Engineer: The target is a VWA domain-containing protein from Nocardioides.

Target sequence: LAASASHAALWGRTNYGRVFTKFAEQHADALGPKTTLLILGDARSNYSDLHEDTLKQLAGSVKRSFWLNPEHERNWGTGDSAAPTYGEIVRMIECRNLNQLSEFVHELAW

Starting minibinder: MAKRRRLKGFNIEDDPEYVEEDEDGIIIELPDMPIVIIVPFGDERQRDRLLEIARRLLELLEEARRRR

Co-folded model of the target and the binder:
Amino acid sequence: LAASASHAALWGRTNYGRVFTKFAEQHADALGPKTTLLILGDARSNYSDLHEDTLKQLAGSVKRSFWLNPEHERNWGTGDSAAPTYGEIVRMIECRNLNQLSEFVHELAW
Amino acid sequence: MAKRRRLKGFNIEDDPEYVEEDEDGIIIELPDMPIVIIVPFGDERQRDRLLEIARRLLELLEEARRRR
Repeated sequence: LAASASHAALWGRTNYGRVFTKFAEQHADALGPKTTLLILGDARSNYSDLHEDTLKQLAGSVKRSFWLNPEHERNWGTGDSAAPTYGEIVRMIECRNLNQLSEFVHELAW
Repeated sequence: MAKRRRLKGFNIEDDPEYVEEDEDGIIIELPDMPIVIIVPFGDERQRDRLLEIARRLLELLEEARRRR
């Protein structure tokens, strides 16, 4: 039960679906048809609702979107990783080090 | 409680402006590019790692802009 209380607090902190929903409600005016949307995170959901339709809404509001994931690609889909699911909506890119990040910035149309 | 620093866009030489929400994370806006970065948080350790990645990303974007 004490472990339950700890896990509940942790799960509330990593709820990607809630983050996307709040962003869509409170910051939608930051997105436009020329915007590049970047999401940073390992996509570990703590088994919370993913709210894929909300993410599709955000991605559809911008010119392009990418998800930079600092976890090794071999770990995507393991445990609570929602990387394969979110990756069907927003291009998921492994970004574990400076070289990978630099490659992404160069590819970003520069 | 949100801690707020002003994002000065891609032309600034200081830290970018960001909004720190409770458990939601940080939103960084670069209106000149335009780019929006969402940095959702989990626990304290993940937050620090994601902020370091975001800081490095902003440095690389600024460098790339200067080269154009």

Analyst: All structures and outcomes here are computed, and none has been confirmed by experiment.

Engineer: What does L60T do in the binder's helix?

Analyst: Predicted affinity stays about level, so the parent sequence stands. Leu60 lies against the target's Leu101, Ser102 and Val105, while the shorter threonine reaches only Val105. Full coverage of this patch appears dispensable.

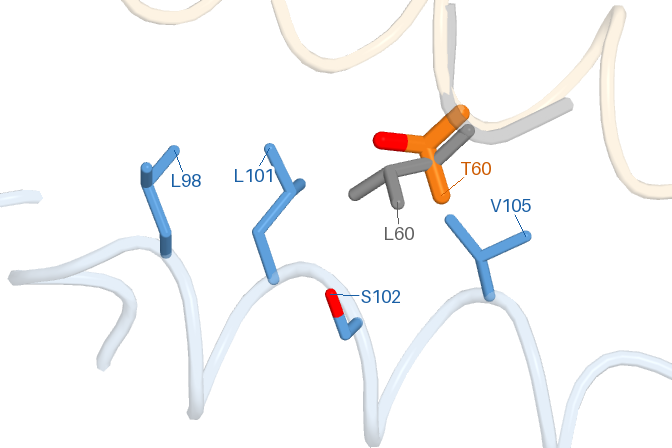
L60T beside target Leu98, Leu101, Ser102 and Val105, with the old side chain gray, the new one orange and target residues blue, as in every close-up. Here and below, any dashes link polar atoms that lie close in one sampled model; the discussion ignores those that don't recur across predictions.

Engineer: What about D24S, V36L and L57V together?

Analyst: The design is predicted to bind far worse, and all three are dropped. Loop residue 24 loses its salt bridge to target Lys22. In the binder's fourth strand, Leu36 keeps the backbone hydrogen bonds to target Thr36 and Leu38 but loses valine's contacts with Leu31 and Thr35. In the helix, Val57 retains target Leu101 but not Leu68. Any of these losses could contribute.

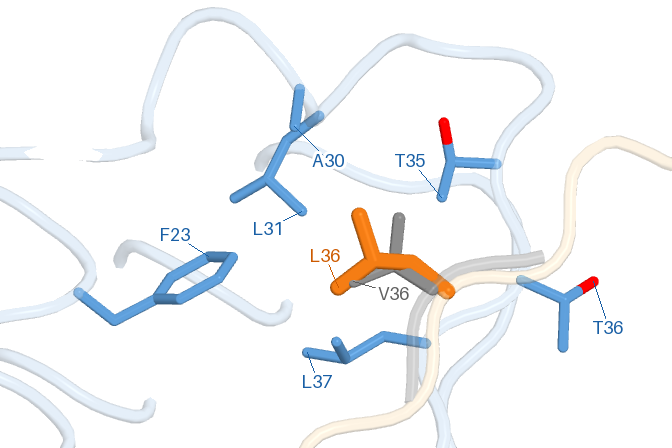
V36L with target Phe23, Ala30, Leu31, Thr35, Thr36 and Leu37.

Engineer: And L57R alone?

Analyst: The modelled interaction gets much weaker, so leucine stays. Leu57 nestles against the target's Leu68 and Leu101, whereas the arginine variant cannot be placed reliably. A likely reason is the cost of burying a charge among hydrocarbon side chains.

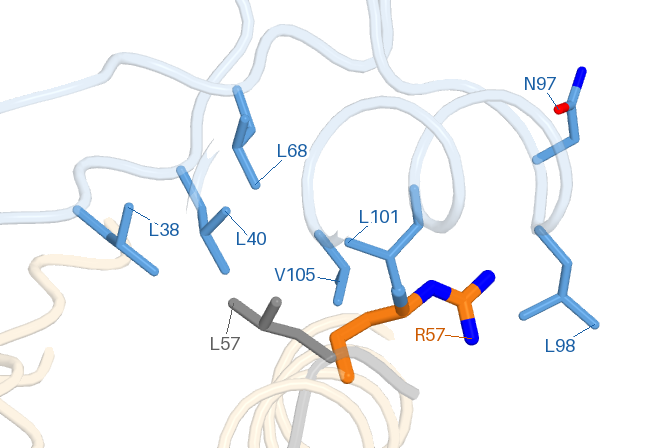
L57R near target Leu38, Leu40, Leu68, Leu101 and Val105.

Engineer: How do F41D and E44Y fare?

Analyst: They score below the parent sequence and are discarded. In the loop after the fourth strand, Phe41 only grazes target Arg13 and Thr14, and aspartate is similarly loose near His7, Leu10 and Thr14. At the start of the helix, Tyr44 meets target Trp11, where glutamate had no lasting partner. The contacts don't explain the decline.

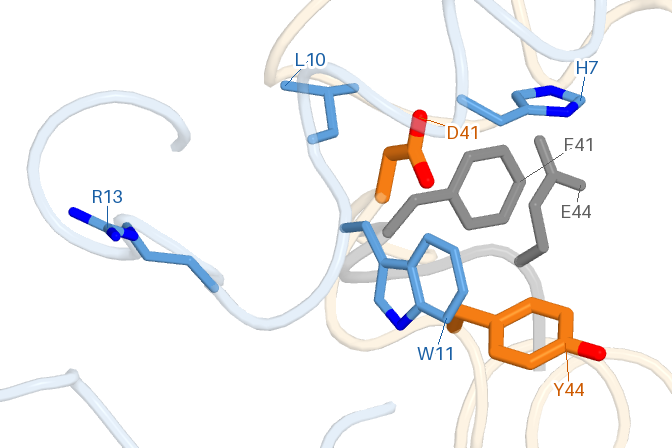
F41D and E44Y with target His7, Leu10, Trp11 and Arg13.

Engineer: What happens with P34N, in the fourth strand?

Analyst: Predicted affinity rises, and this becomes the parent sequence. Both residues touch target Lys34 and share a backbone hydrogen bond with Thr36. Farther along, the binder's Phe41 gains a backbone hydrogen bond to target Thr14. Proline restricts the backbone and lacks an amide hydrogen, so replacing it may let the strand settle better.

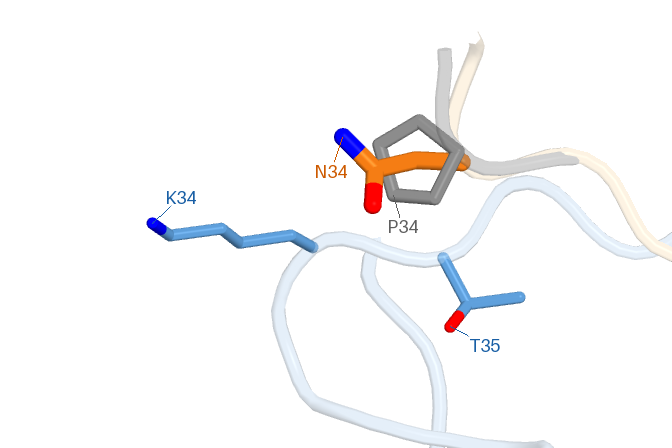
P34N beside target Lys34 and Thr35.

Engineer: Suppose we combine N34R, A54M and L60N.

Analyst: By the model, that design is far less likely to bind, and it is set aside. Arg34 forms new hydrogen bonds with the backbone of target Ala30 and Lys34. In the helix, Met54 skims target Leu40 as alanine did, and Asn60 keeps only Val105. The binder also shifts, losing its Glu20 contacts with target His27 and its Asp22 salt bridge to Lys22. The new bonds apparently fail to compensate, but no single mutation can be blamed.

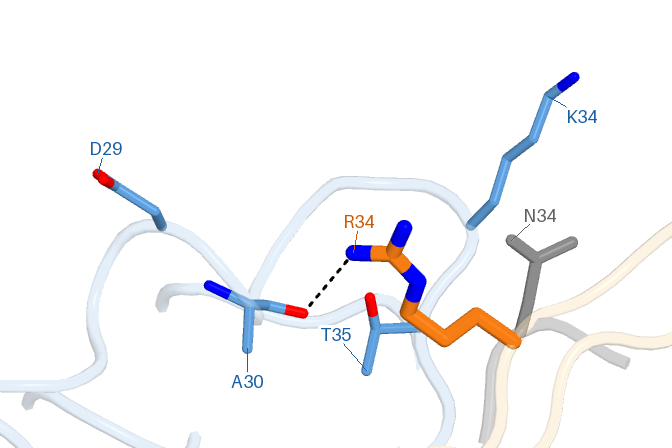
N34R with target Asp29, Ala30, Lys34 and Thr35.

Engineer: What comes of G42A with R56M?

Analyst: The modelled interaction is about as strong as before, and neither is adopted. In the loop, Gly42's backbone hydrogen bond to target Thr14 gives way to an alanine contact with Tyr16, and the binder moves. In the helix, Met56 touches target Leu98 and Leu101 just as arginine does, suggesting that this contact relies on the hydrocarbon portion more than the charge.

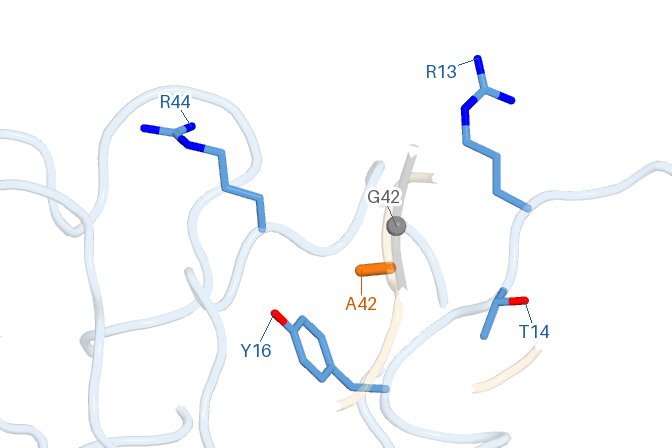
G42A near target Arg13, Thr14, Tyr16 and Arg44.

Engineer: And P16I with A54L?

Analyst: They score level with the parent sequence, which remains unchanged. Loop position 16 has no persistent target contact with either side chain. Leu54 makes fuller contact with target Leu40 than alanine does, but the binder loses hydrogen bonds from Phe41 to target Thr14 and from Gln46 to target Asp42. Gains and losses may cancel.

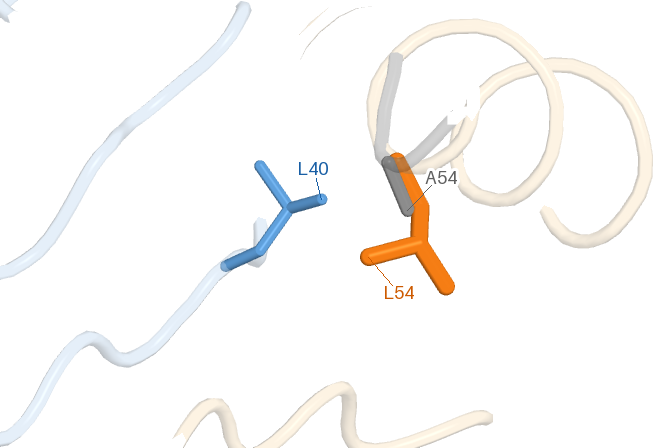
A54L beside target Leu40.

Engineer: What does R68Q do at the binder's C-terminus?

Analyst: It is predicted to bind about equally well and isn't kept. Arginine and glutamine both rest against target Trp110, so the positive charge seems unnecessary.

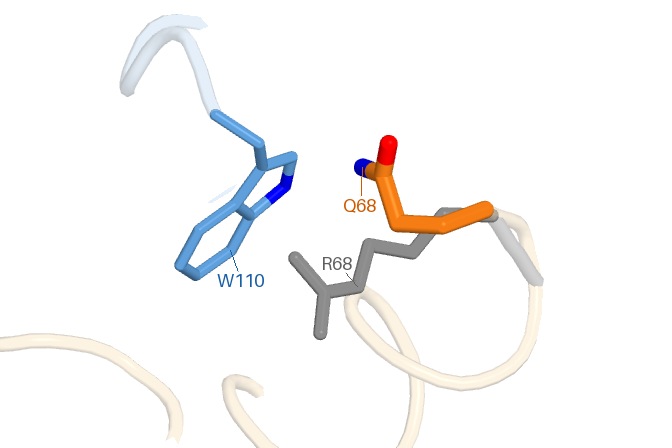
R68Q beside target Trp110.

Engineer: What if R68Q comes with F41L and G42T?

Analyst: The modelled interaction gets stronger, and all three enter the parent sequence. Both loop positions give up backbone hydrogen bonds to target Thr14, and Leu41 only brushes that residue. Thr42, however, lies against target Thr14, Asn15 and Tyr16, offering a side chain where glycine has none. The binder's Asp24 also gains a hydrogen bond to Thr14, while Gln68 stays on Trp110. Since R68Q alone was neutral, the loop pair probably matters more, though their shares can't be separated.

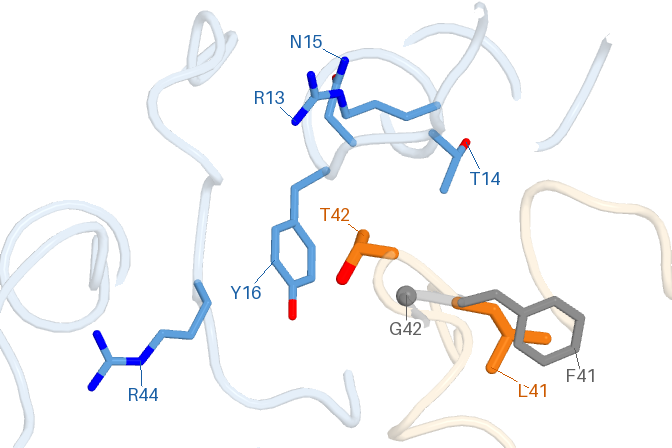
G42T and F41L with target Arg13, Thr14, Asn15, Tyr16 and Arg44.

Engineer: How does E44L compare?

Analyst: Predicted affinity holds steady, and glutamate stays. Neither side chain engages the target consistently from this end of the helix, so the added hydrophobic surface appears to go unused.

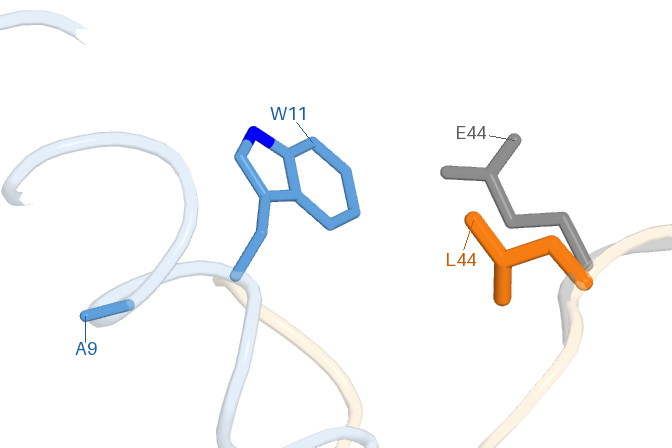
E44L near target Ala9 and Trp11.

Engineer: What about E20Q and L60M?

Analyst: By the model, binding is about as likely as before, so neither carries forward. In the second strand, Gln20 loses glutamate's hydrogen bond to target His27. Met60 covers target Leu101, Ser102 and Val105 as leucine does, as one might expect of another flexible, nonpolar side chain.

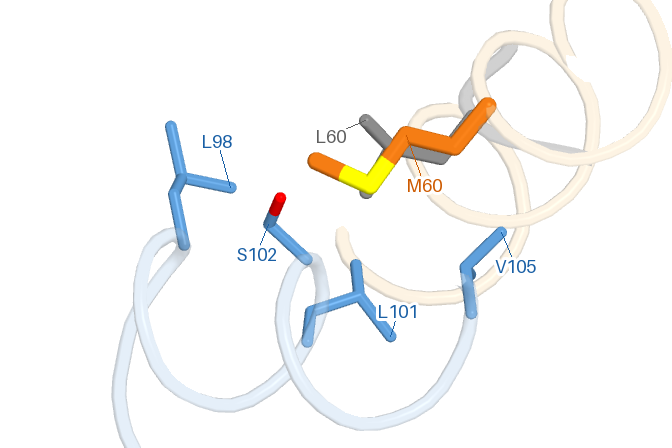
L60M with target Leu98, Leu101, Ser102 and Val105.

Engineer: And M33N, T42I and E44D together?

Analyst: The design scores about even with the parent sequence and isn't retained. Asn33, in the loop before the fourth strand, loses methionine's contact with target Trp110, and Asp44 is as unengaged as glutamate. Ile42 preserves threonine's contacts with target Thr14, Asn15 and Tyr16. Both residues branch at the beta carbon, so shape may count more here than the hydroxyl.

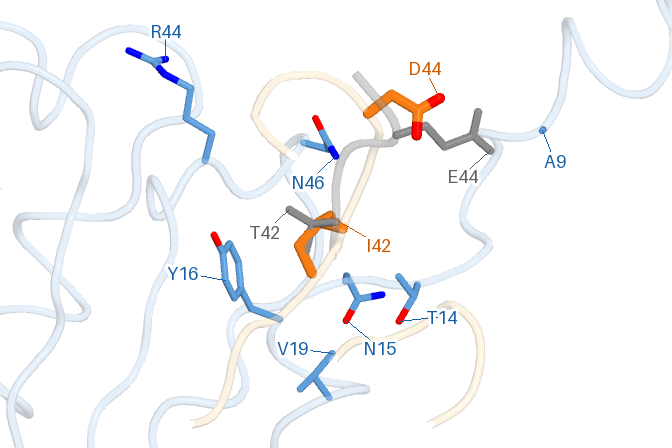
T42I and E44D near target Ala9, Thr14, Asn15, Tyr16, Val19, Arg44 and Asn46.

Engineer: Does M33V alone change anything?

Analyst: The modelled interaction is essentially unchanged, and methionine remains. Valine still reaches target Trp110. Taken with the asparagine variant, this suggests a tolerant position.

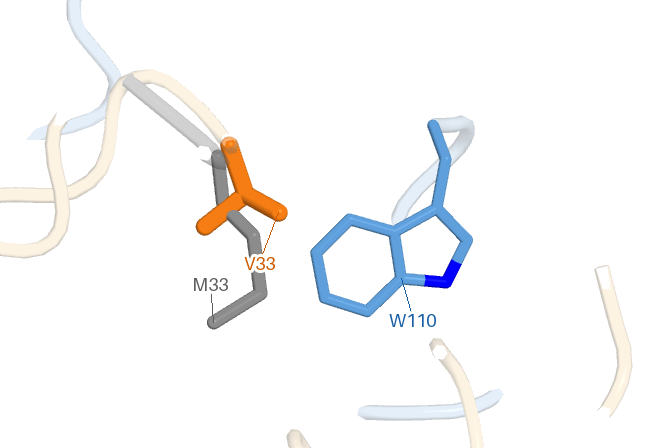
M33V beside target Trp110.

Engineer: What happens with I37V, L61I and A64P?

Analyst: Predicted affinity falls, so the parent sequence stands. In the fourth strand, Val37 keeps the contact with target Leu38, and in the helix Ile61 keeps Val105. Pro64 loses alanine's faint touch on Val105, and the binder's Gln68 leaves target Trp110. Proline may disrupt the end of the helix, though this round doesn't isolate it.

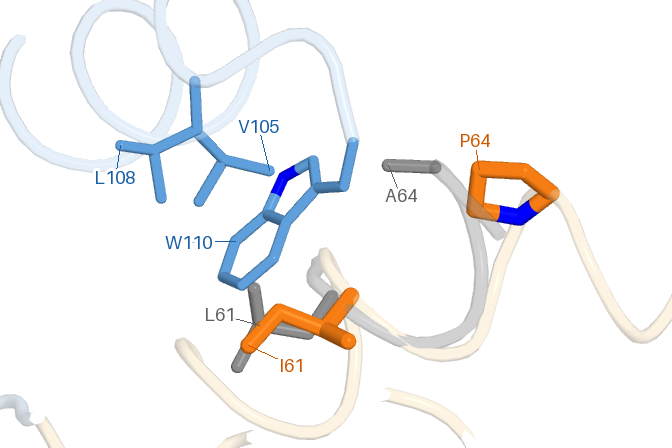
L61I and A64P with target Val105, Leu108 and Trp110.

Engineer: How about L41F with D43S?

Analyst: This design is predicted to bind better and becomes the parent sequence. Where Leu41 only skirts target Thr14, the restored phenylalanine lies against Leu10 and Trp11 and forms a backbone hydrogen bond with Gly12. Ser43 hydrogen-bonds to target Asp42, which the previously unpartnered aspartate might have repelled. The binder's Glu21 also gains contacts with target Ser4 and Ala5, and Glu23 a salt bridge to Lys22. Phe41 made little contact in the starting design, so its fit probably depends on the neighbouring loop residues.

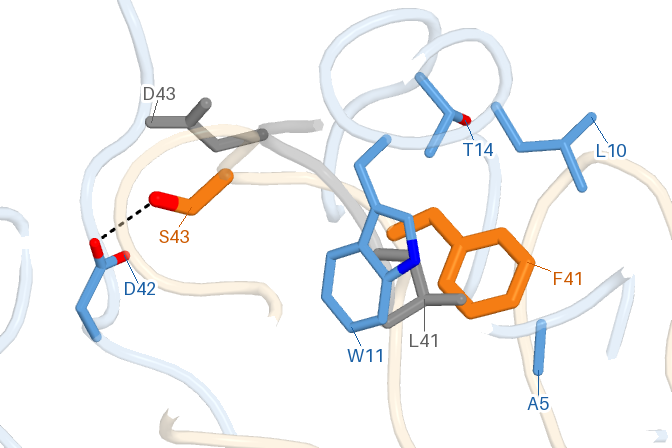
L41F and D43S with target Ala5, Leu10, Trp11, Thr14 and Asp42.

Engineer: And Q46E with L50F, in the helix?

Analyst: The modelled interaction gets weaker, and both are left out. Gln46 touches target Asp42, but glutamate finds no stable partner, perhaps because the like charges repel. Leu50 fits among target Trp11, Leu40, Gly41 and Pro70. The bulkier phenylalanine keeps Gly41 and Pro70 and reaches Asp42, but loses Trp11 and Leu40. The new contacts of the binder's Glu21 and Glu23 also disappear. Either mutation could be responsible.

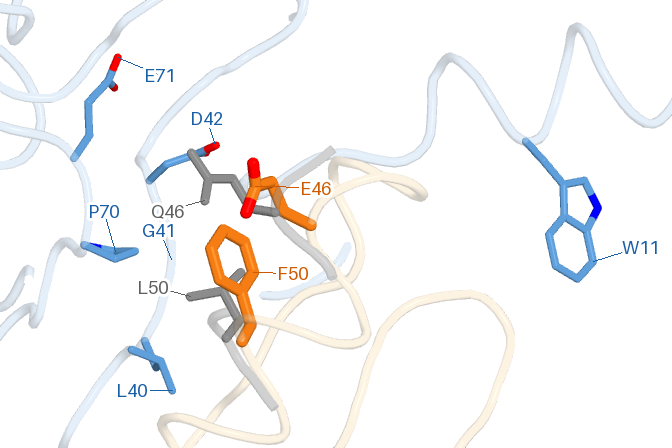
L50F and Q46E with target Trp11, Leu40, Gly41, Asp42, Pro70 and Glu71.

Engineer: Which design comes out best overall?

Analyst: The one carrying P34N, G42T, D43S and R68Q, with Phe41 back in place. It scores far above the starting design, and its interface is predicted with confidence.

Final sequence: MAKRRRLKGFNIEDDPEYVEEDEDGIIIELPDMNIVIIVPFTSERQRDRLLEIARRLLELLEEARRRQ

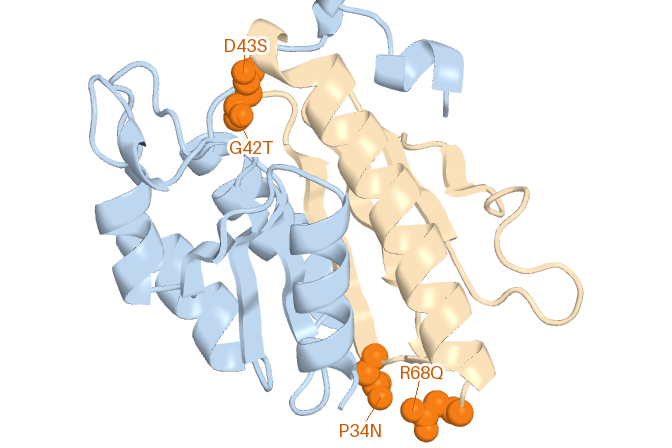
The final complex, with the target pale blue, the binder pale orange and side chains that differ from the start as orange spheres.

Engineer: So what does this target want from a binder?

Analyst: The predictions favor a strand that pairs with the backbone of target Thr36, Leu38 and Leu40. Binder residues 35 to 39, all isoleucine or valine, supply nonpolar contacts along that strand and with target Phe23, and asparagine is preferred to proline at 34. In the following loop, the favored combination is Phe41 against target Leu10 and Trp11, a beta-branched residue at 42 against Thr14, Asn15 and Tyr16, and a small, neutral hydrogen-bonding residue at 43 facing target Asp42.

The binder's helix contributes Leu50, Ile53, Leu57 and Leu61 to a nonpolar surface that includes target Leu40, Pro70, Leu101 and Val105. Acidic binder residues at 22 to 24 complement target Arg18 and Lys22. Binder positions 33, 56, 60 and 68 accept some variety with little predicted change.

The clearest thing to avoid is arginine at 57, and probably any buried charge there. With less certainty, because the mutations came in groups, the predictions also discourage acidic side chains facing target Asp42, extra bulk at binder positions 36 and 50, losing the acid at 24, and proline within the helix.